How does a protein grip a surface that is both greasy and charged? This site on peptidyl-tRNA hydrolase from Aeropyrum pernix is built mostly of helices, and it mixes aliphatic and aromatic side chains with several glutamates and a loop arginine. A binder must cover the nonpolar parts while leaving each charge either water or a polar partner.

Target sequence: MTGEGYKQAIVVRRDLGMGRGKAAAQAAHASCEAVFLILESGRPEWRRWLEMWRLQGQAKVVLRVESLAELQEVYSKAVEEGLPASFVRDAGKTQLEPGTPTAAAVGPAPSRLVDRITGGLKLF

Starting antibody Fv: VH: QVQLVQSGAEVKKPGASVKVSCKAFGYTFTDYDIHWVRQAPGQGLEWVGWINPDSGETNYAQKFQGRVTMTRDTSISTAYMELSRLRSDDTAVYYCARAKHQPYIFDIWGQGTMVTVSS VL: DIQMTQSPSSVSASVGDRVTIACRASESVMLMLNWYQQRPGKAPQLLIYAAMFLKSGVPSRFSGSGSGTDFTLTINSLQPEDFATYYCQQGKKEPLTFGGGTKLEIK

Computed backbone of the complex, before any changes:
């Protein structure tokens, strides 16, 4: 009866000093790439999480880290726990070096699993 | 200590079946999928399929569909792979390995079970 | 199916050398690329997962890089115990596939 909550956590590097529009674009990029991973992988459990998340309104939180190492740690922990995740880089045409890692996403997945990874991070 | 221990070597004739066991130690058996990967003598690695020990769900490589059956007994933390209608090109070392669901990282492997199929 | 191509198929190197092994996927695997070491007569062992992260206990002389279709494994300051065959494996989608292997010979 009571359904499990689903969410996606999007983690953005604040240390890069991206403007609001750029940070929003990188967060969107990370969110989409995690969904594309689910759709391209064909894993039934992940597909079901995606469907439940969509039905529940696609809850997202945008969080921050202050270094590349912290961003990498978020991504590696998500991968180790078997969660869908993304790790995105800037494409260029900005003040950032091309290929700079900017953001990651964890989920969509059950909120309890996402929170194990990102529950200690602050809002962006 | 986390480990996977497999049953001993098997010699079979073409047309027979073989069942290999893989017993898990040192971790919660139902938290990880068990995958089977084989290696023919002098060759590379080939994925056979997986079983989720919690649900019993399986998925097999198309090449083995209809000939392989993966099962488990959670009470003894053991996974099984049975391969039927054996052919000589099934001669290989068969490994079990554990993984979380994605990205299919095989962090612990069994020691391998040699299956020889000869006429 | 995603085909994984490794190069070279074998390499001969001396202790202390830097060795680089390449792995190419037939389509993007994003960062879902793992590296394994297999010593003669033994099971494979995980070295690197998600292209760049060392498994706990793996010496820091090993490193991985790449994303998408092109990946490398680098061994800095080669040691005698590094004599083995190395495999890449994509973890993006089934069927899971491995590279053909690279045999590292100490000479």
């Amino acid at each position: 009866m009571t359904g499990e909550g689903y969410k996606q956590a999007i983690v953005v590097r604040r240390d890069l000093g991206m403007g609001r529009g750029k940070a929003a674009a990188q967060a969107a990029h990370a969110s989409c790439e995690a969904v594309f991973l689910i759709l391209e992988s064909g894993r039934p459990e992940w597909r079901r999480w995606l469907e439940m998340w969509r039905l529940q309104g696609q809850a997202k939180v945008v969080l921050r880290v202050e270094s590349l190492a912290e961003l990498q740690e978020v991504y590696s922990k998500a991968v180790e726990e078997g969660l869908p995740a993304s790790f995105v880089r800037d494409a260029g045409k900005t003040q950032l070096e091309p290929g700079t890692p900017t953001a990651a996403a964890v989920g969509p997945a059950p909120s309890r699993l996402v929170d194990r990874i990102t529950g200690g991070l602050k809002l962006f | 200590q986390v480990q996977l221990v497999q049953s001993g070597a098997e010699v079979k004739k073409p047309g027979a079946s073989v069942k290999v066991s893989c017993k898990a130690f040192g971790y919660t058996f139902t938290d990880y999928d068990i995958h089977w990967v084989r290696q023919a003598p002098g060759q590379g690695l080939e994925w056979v399929g997986w079983i989720n020990p919690d649900s019993g769900e399986t998925n097999y490589a198309q090449k083995f569909q209809g000939r392989v059956t993966m099962t488990r007994d959670t009470s003894i933390s053991t996974a099984y792979m049975e391969l039927s209608r054996l052919r000589s090109d099934d001669t290989a070392v068969y490994y079990c390995a554990r993984a979380k669901h994605q990205p299919y990282i095989f962090d612990i492997w069994g020691q391998g079970t040699m299956v020889t199929v000869s006429s | 199916d995603i085909q994984m191509t490794q190069s070279p198929s074998s390499v001969s190197a001396s202790v202390g050398d830097r060795v680089t092994i390449a792995c190419r996927a037939s389509e993007s695997v994003m960062l879902m690329l793992n590296w394994y070491q297999q010593r003669p007569g033994k099971a494979p062992q995980l070295l690197i997962y998600a292209a760049m992260f060392l498994k706990s206990g793996v010496p820091s002389r090993f490193s991985g890089s790449g994303s998408g279709t092109d990946f490398t494994l680098t061994i800095n300051s080669l040691q005698p115990e590094d004599f083995a065959t190395y495999y890449c494996q994509q973890g993006k989608k089934e069927p899971l596939t491995f590279g053909g292997g690279t045999k590292l010979e100490i000479k």

All structures and changes in binding described here are computational predictions, not experimental observations. Residues are numbered sequentially along each chain. Antibody residues are labelled heavy or light, and all others belong to the target.

The first step changes light Ala50 to Met in CDR-L2, where the alanine methyl rests against target Val79. Predicted binding is greatly reduced, and the starting design is kept. The variant cannot be placed reliably on the target, so its contacts are uncertain, but a long side chain plausibly lacks room here.

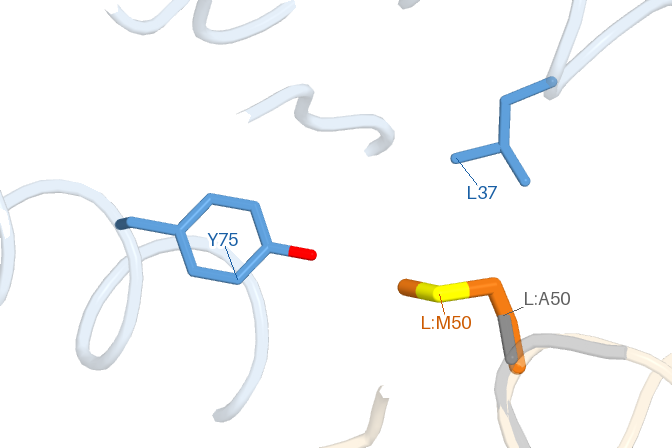
Light Ala50 to Met near Leu37 and Tyr75, with the old binder laid onto the new pose, the old side chain gray, the new one orange and target residues blue. Each close-up shows one of several predicted models, with close polar atoms joined by dashes; the text follows the consensus of the predictions, so the two can differ.

In CDR-L3, the substitution of light Lys93 to Arg replaces a side chain lying against Ser41. Predicted binding is improved, making this the best design so far. The arginine only grazes Glu40. A positive charge suits that acidic neighbour, but lysine has one too, so the contacts do not explain the gain.

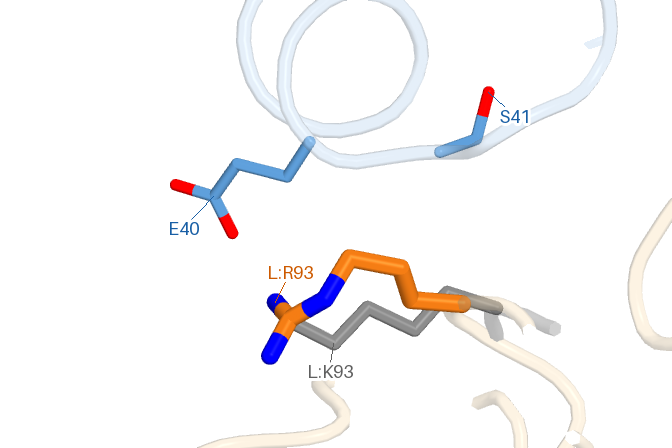
Light Lys93 to Arg, with target Glu40 and Ser41.

Heavy Glu57 to Val alters a CDR-H2 residue that has no lasting contact with the target. The result is greatly reduced predicted binding, and glutamate stays. Valine makes no lasting contact either, yet the interface shifts: heavy His101 and light Tyr49 gain hydrogen bonds, while light Met30 and light Lys92 lose their packing against Leu37 and Glu40, respectively. The effect appears indirect, and its cause is unclear.

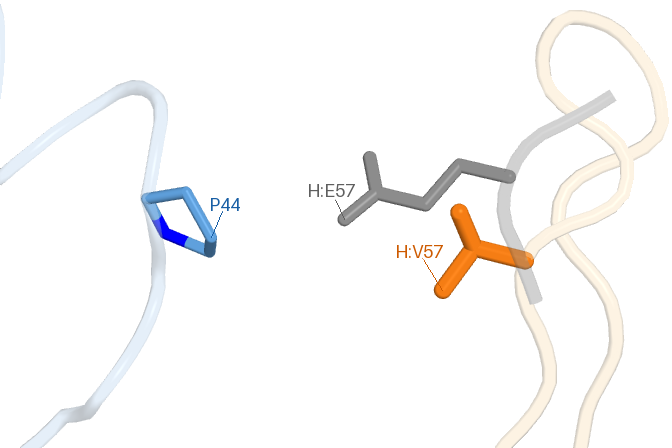
Heavy Glu57 to Val, with target Pro44.

The next step, light Gly91 to Asn, adds a side chain at a CDR-L3 position that does not steadily touch the target. Predicted binding is greatly improved, and the substitution is carried forward. The new residue hydrogen-bonds to Arg43 through its backbone. Glycine has the same backbone groups, so the less flexible asparagine may help by holding them in a suitable orientation.

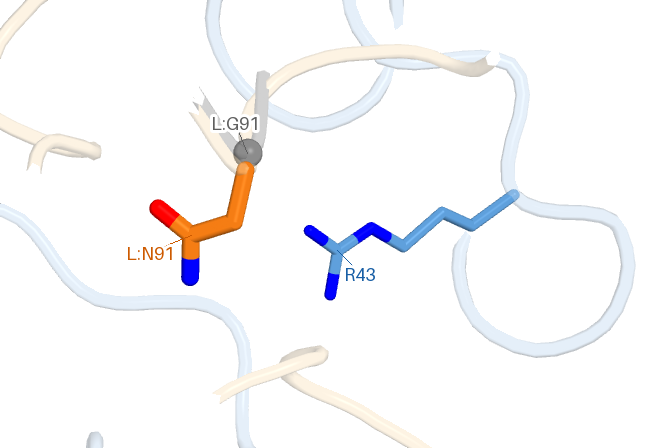
Light Gly91 to Asn, with target Arg43.

Light Phe53 to Val removes a CDR-L2 ring that spans Gln72, Tyr75 and Ser76 along a target helix. With this change predicted binding is greatly reduced, so phenylalanine is retained. Valine reaches only Ser76, and new contacts in CDR-H3 do not compensate. Its short, branched side chain probably covers too little of the helix face.

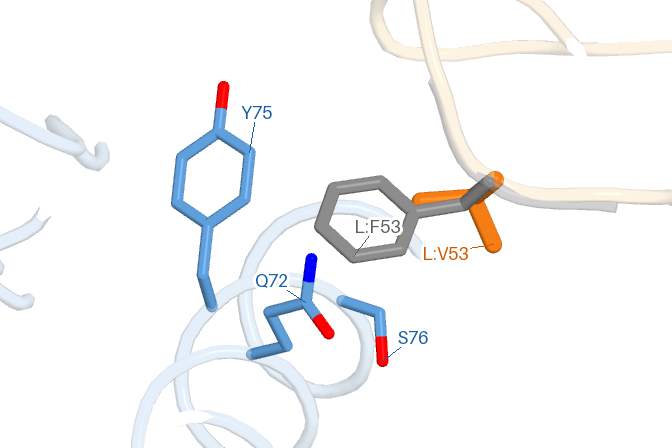
Light Phe53 to Val, with target Gln72, Tyr75 and Ser76.

In CDR-H3, heavy Gln102 to Leu replaces a polar residue that lies against Arg43 and Trp46 and hydrogen-bonds to the latter. Predicted binding is improved, and leucine joins the best design so far. It nestles among Arg43, Glu45, Trp46, Trp49 and Gly82, and both its backbone and that of light Lys92 gain hydrogen bonds to Arg43. Burying a nonpolar side chain beside the tryptophans likely outweighs the lost bond to Trp46.

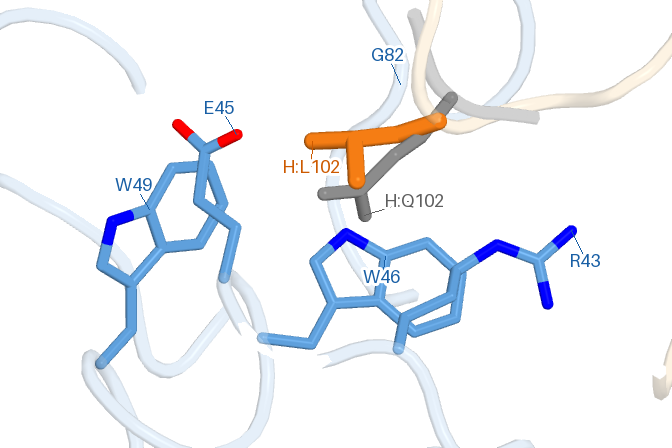
Heavy Gln102 to Leu, with target Arg43, Glu45, Trp46, Trp49 and Gly82.

Further along that loop, heavy Tyr104 to Gly takes away a ring that leans on Arg43. Predicted binding is slightly reduced, and tyrosine stays. Glycine hardly reaches the arginine, heavy Leu102 loses its packing with Arg43 and Gly82, and light Lys92 loses its backbone hydrogen bond. A large side chain here seems to steady the contacts around Arg43.

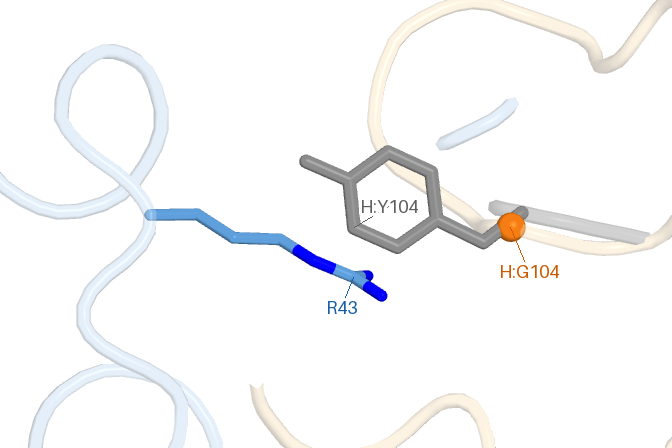
Heavy Tyr104 to Gly, with target Arg43.

Heavy Lys100 to Arg exchanges one cation for another at a CDR-H3 position that forms a salt bridge with Glu81. This leaves predicted binding essentially unchanged, and the substitution is not adopted. Arginine makes the same bridge, while light Arg93 gains a hydrogen bond to the Glu40 backbone. Either cation apparently serves equally well.

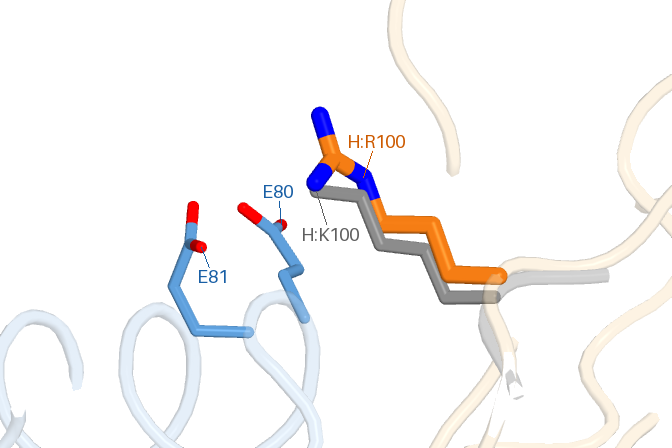
Heavy Lys100 to Arg, with target Glu80 and Glu81.

The following step combines heavy Lys100 to Tyr with light Tyr49 to His. The lysine pairs with Glu81, and light Tyr49, a framework residue, covers Val79 and Glu80 and hydrogen-bonds to Glu80. Predicted binding is greatly reduced, and neither substitution is kept. Heavy Tyr100 merely brushes Glu80, while light His49 holds Glu80 but loses Val79. Packing on Gly82 and Phe87 is also lost elsewhere. The missing salt bridge or the smaller nonpolar cover could be responsible, and this step alone cannot separate them.

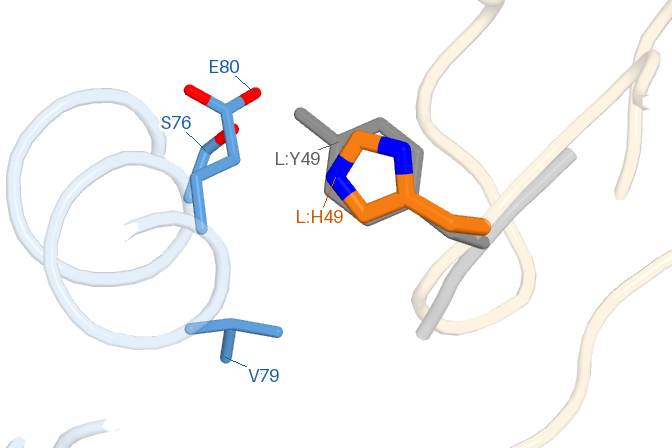
Light Tyr49 to His, with target Ser76, Val79 and Glu80.

Light Phe53 to Leu and light Lys92 to Leu are also made together. The ring covers Gln72, Tyr75 and Ser76, and the lysine lies along Glu40, forms a salt bridge with it and bonds to Arg43 through its backbone. Predicted binding is slightly improved, so both are carried forward. Light Leu53 reaches the same helix residues as the ring, suggesting that reach matters more than aromaticity. Light Leu92 keeps the backbone bond and rests on Glu40 and Ser41, while light Arg93 takes over the salt bridge. Neither substitution can be credited separately.

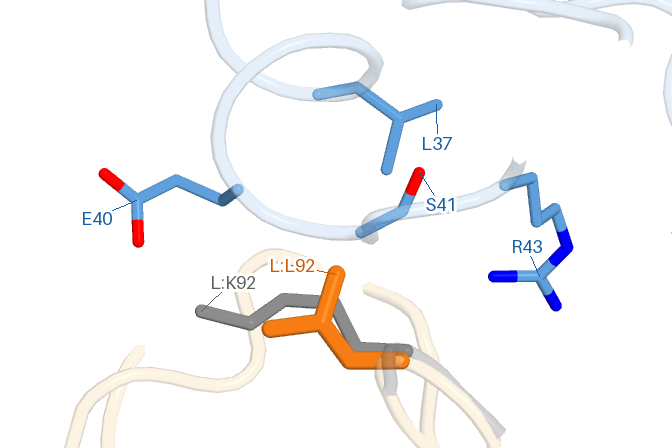
Light Lys92 to Leu, with target Leu37, Glu40, Ser41 and Arg43.

Light Met52 to Leu reshapes a CDR-L2 side chain that touches the rings of Tyr75 and Phe87. Predicted binding is about unchanged, and methionine remains. Leucine retains only Phe87, light Leu31 regains contact with that ring, and heavy His101 loses a hydrogen bond to Glu45. These gains and losses may roughly cancel.

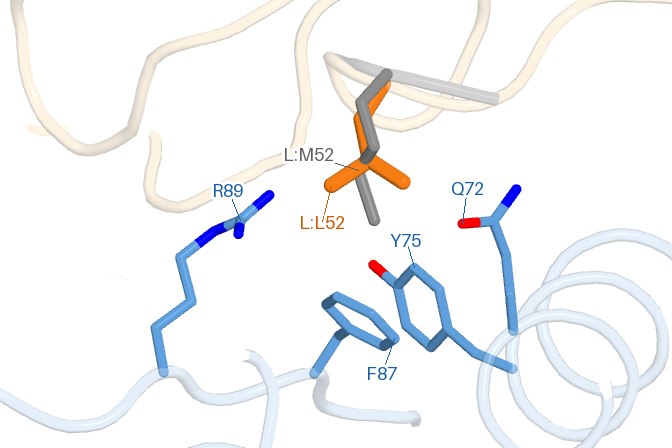
Light Met52 to Leu, with target Gln72, Tyr75, Phe87 and Arg89.

Another step pairs heavy Lys100 to Phe with light Arg93 to Lys. Beforehand, the lysine bridges to Glu81, and the arginine lies against Glu40 and Ser41, bonding to both the carboxylate and the backbone of Glu40. The pair leaves predicted binding much the same and is set aside. Heavy Phe100 trades the salt bridge for packing against Glu80, and light Lys93 keeps only its bridge to Glu40. The charge pair with Glu81 thus seems dispensable, although opposing effects could be hidden.

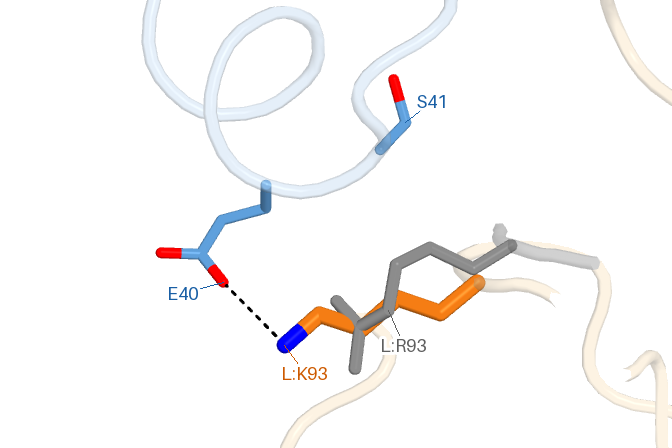
Light Arg93 to Lys, with target Glu40 and Ser41.

Heavy Pro103 to Ala replaces a CDR-H3 ring that sits against Gly82. Predicted binding is slightly improved, giving a new best design so far. Alanine makes only glancing contact with Arg43, Val79, Glu80 and Gly82, but heavy Lys100 now settles against Glu80 and Glu81. Releasing proline's backbone constraint may let the loop fit a little better.

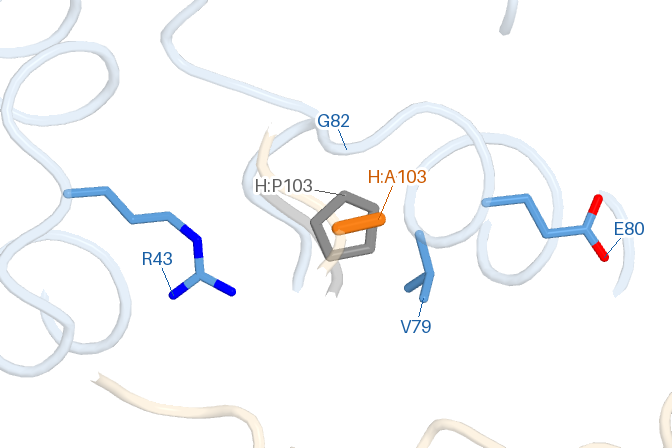
Heavy Pro103 to Ala, with target Arg43, Val79, Glu80 and Gly82.

In the same loop, heavy His101 to Gln changes a residue that hydrogen-bonds to Glu45. Predicted binding is effectively unchanged, and histidine is kept. Glutamine lacks that bond and only skims Glu81 and Gly82, and heavy Lys100 loses its salt bridge. These polar contacts may be worth little more than the contacts with water that replace them.

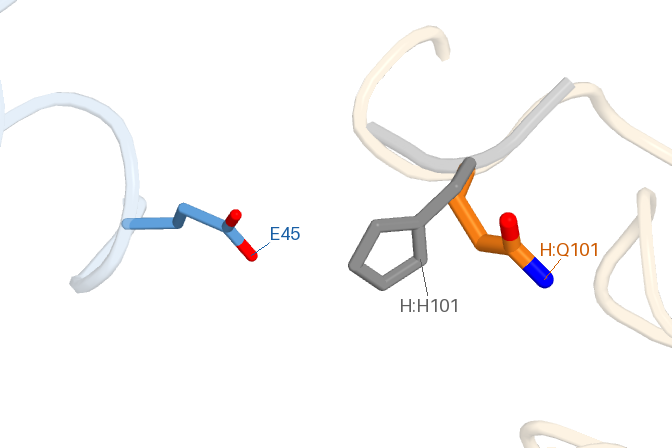
Heavy His101 to Gln, with target Glu45.

Heavy His101 to Pro puts a rigid ring in place of the same partner of Glu45. Again predicted binding is about unchanged, and the best design so far stands. Proline lightly touches Glu81 and Gly82, and heavy Lys100 loses its packing against the glutamates. Tolerance of such different residues suggests that this side chain contributes little.

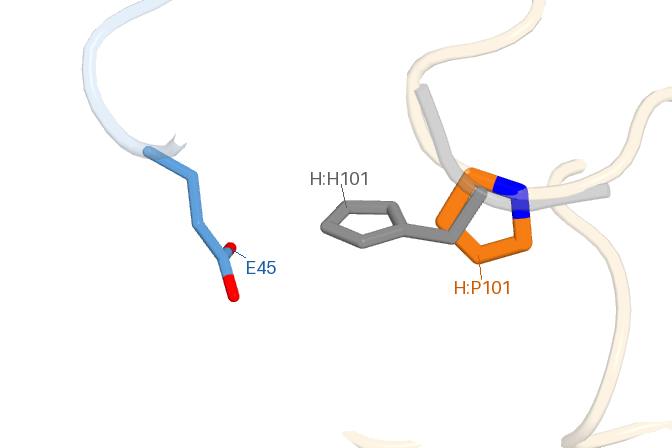
Heavy His101 to Pro, with target Glu45.

Heavy Tyr104 to Arg swaps the ring resting on target Arg43 for a long, charged side chain. Predicted binding shows no clear change, so tyrosine stays. The new arginine still lies along Arg43 and hydrogen-bonds to the backbones of Ser41 and Gly42. Those contacts, which glycine did not supply, probably offset the cost of bringing like charges together.

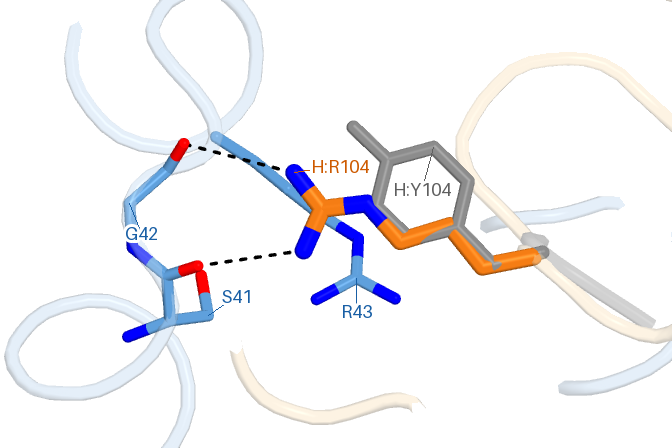
Heavy Tyr104 to Arg, with target Ser41, Gly42 and Arg43.

Light Arg93 to Lys is now made alone, replacing a residue that touches Ser41 and holds Glu40 by a salt bridge and a hydrogen bond to its backbone. Predicted binding is essentially unchanged, and arginine is retained. Lysine keeps only the Ser41 contact. Arginine's earlier advantage therefore seems to depend on its surroundings, which have since changed at light positions 91 and 92.

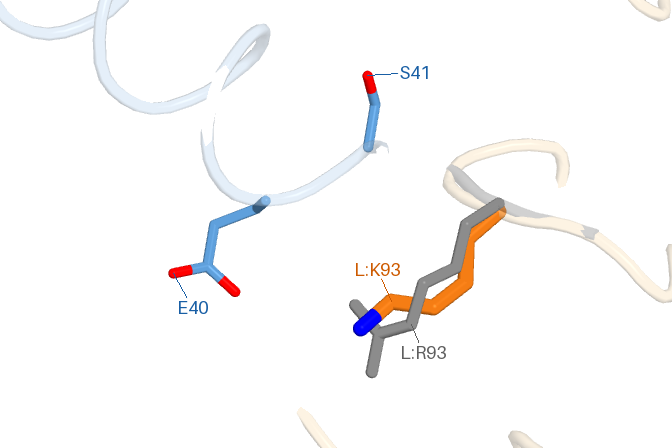
Light Arg93 to Lys, with target Glu40 and Ser41.

Heavy Lys100 to Tyr, also made alone, replaces the side chain that lies across Glu80 and Glu81 and pairs with the latter's charge. Predicted binding remains about the same, and lysine stays. Tyrosine rests on Glu81 and hydrogen-bonds to Arg116, perhaps making up for the salt bridge. This points to light Tyr49 to His as the likelier cause of the earlier large loss, although the surrounding sequence differs.

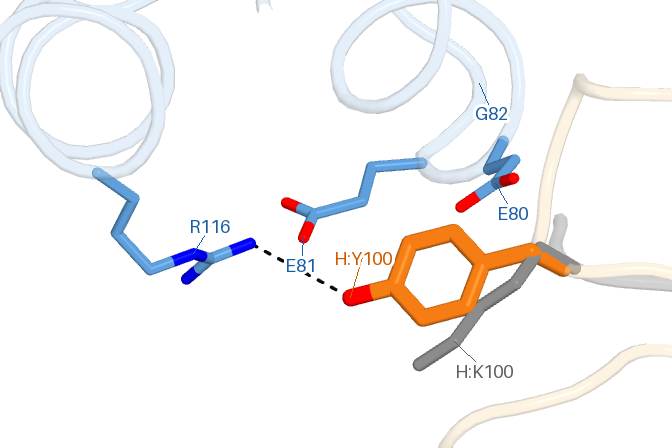
Heavy Lys100 to Tyr, with target Glu80, Glu81, Gly82 and Arg116.

The best design overall carries heavy Leu102 and Ala103 together with light Leu53, Asn91, Leu92 and Arg93. Its predicted binding is greatly improved over the start, and its interface is modelled with confidence.

Its sequence: VH: QVQLVQSGAEVKKPGASVKVSCKAFGYTFTDYDIHWVRQAPGQGLEWVGWINPDSGETNYAQKFQGRVTMTRDTSISTAYMELSRLRSDDTAVYYCARAKHLAYIFDIWGQGTMVTVSS VL: DIQMTQSPSSVSASVGDRVTIACRASESVMLMLNWYQQRPGKAPQLLIYAAMLLKSGVPSRFSGSGSGTDFTLTINSLQPEDFATYYCQQNLREPLTFGGGTKLEIK

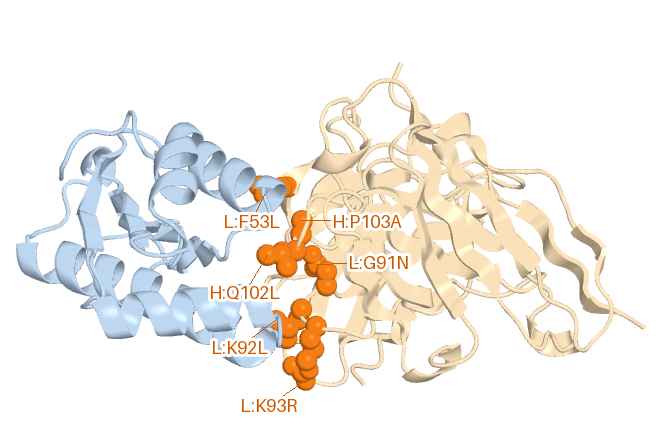
The whole final complex, with the target pale blue, the binder pale orange and the side chains that differ from the start as orange spheres.

The predictions favor a binder that surrounds target Arg43 with backbone hydrogen bonds, here from light Asn91, light Leu92 and heavy Leu102. They prefer asparagine to glycine at light 91, a nonpolar side chain at heavy 102 beside Trp46 and, more mildly, a large residue at heavy 104 and alanine over proline at heavy 103. Along the helix from Gln72 to Glu80, they favor closely fitted cover: a small residue at light 50, the reach of leucine or phenylalanine at light 53, and probably tyrosine at light 49. Light-chain methionines add nonpolar contact with Leu37, Tyr75 and Phe87.

The predictions are less particular about several polar contacts, accepting either cation at light 93 in the final setting and varied residues at heavy 100 and 101. They argue against bulk at light 50, a short side chain at light 53, and valine in place of heavy Glu57, even though that residue makes no steady contact with the target.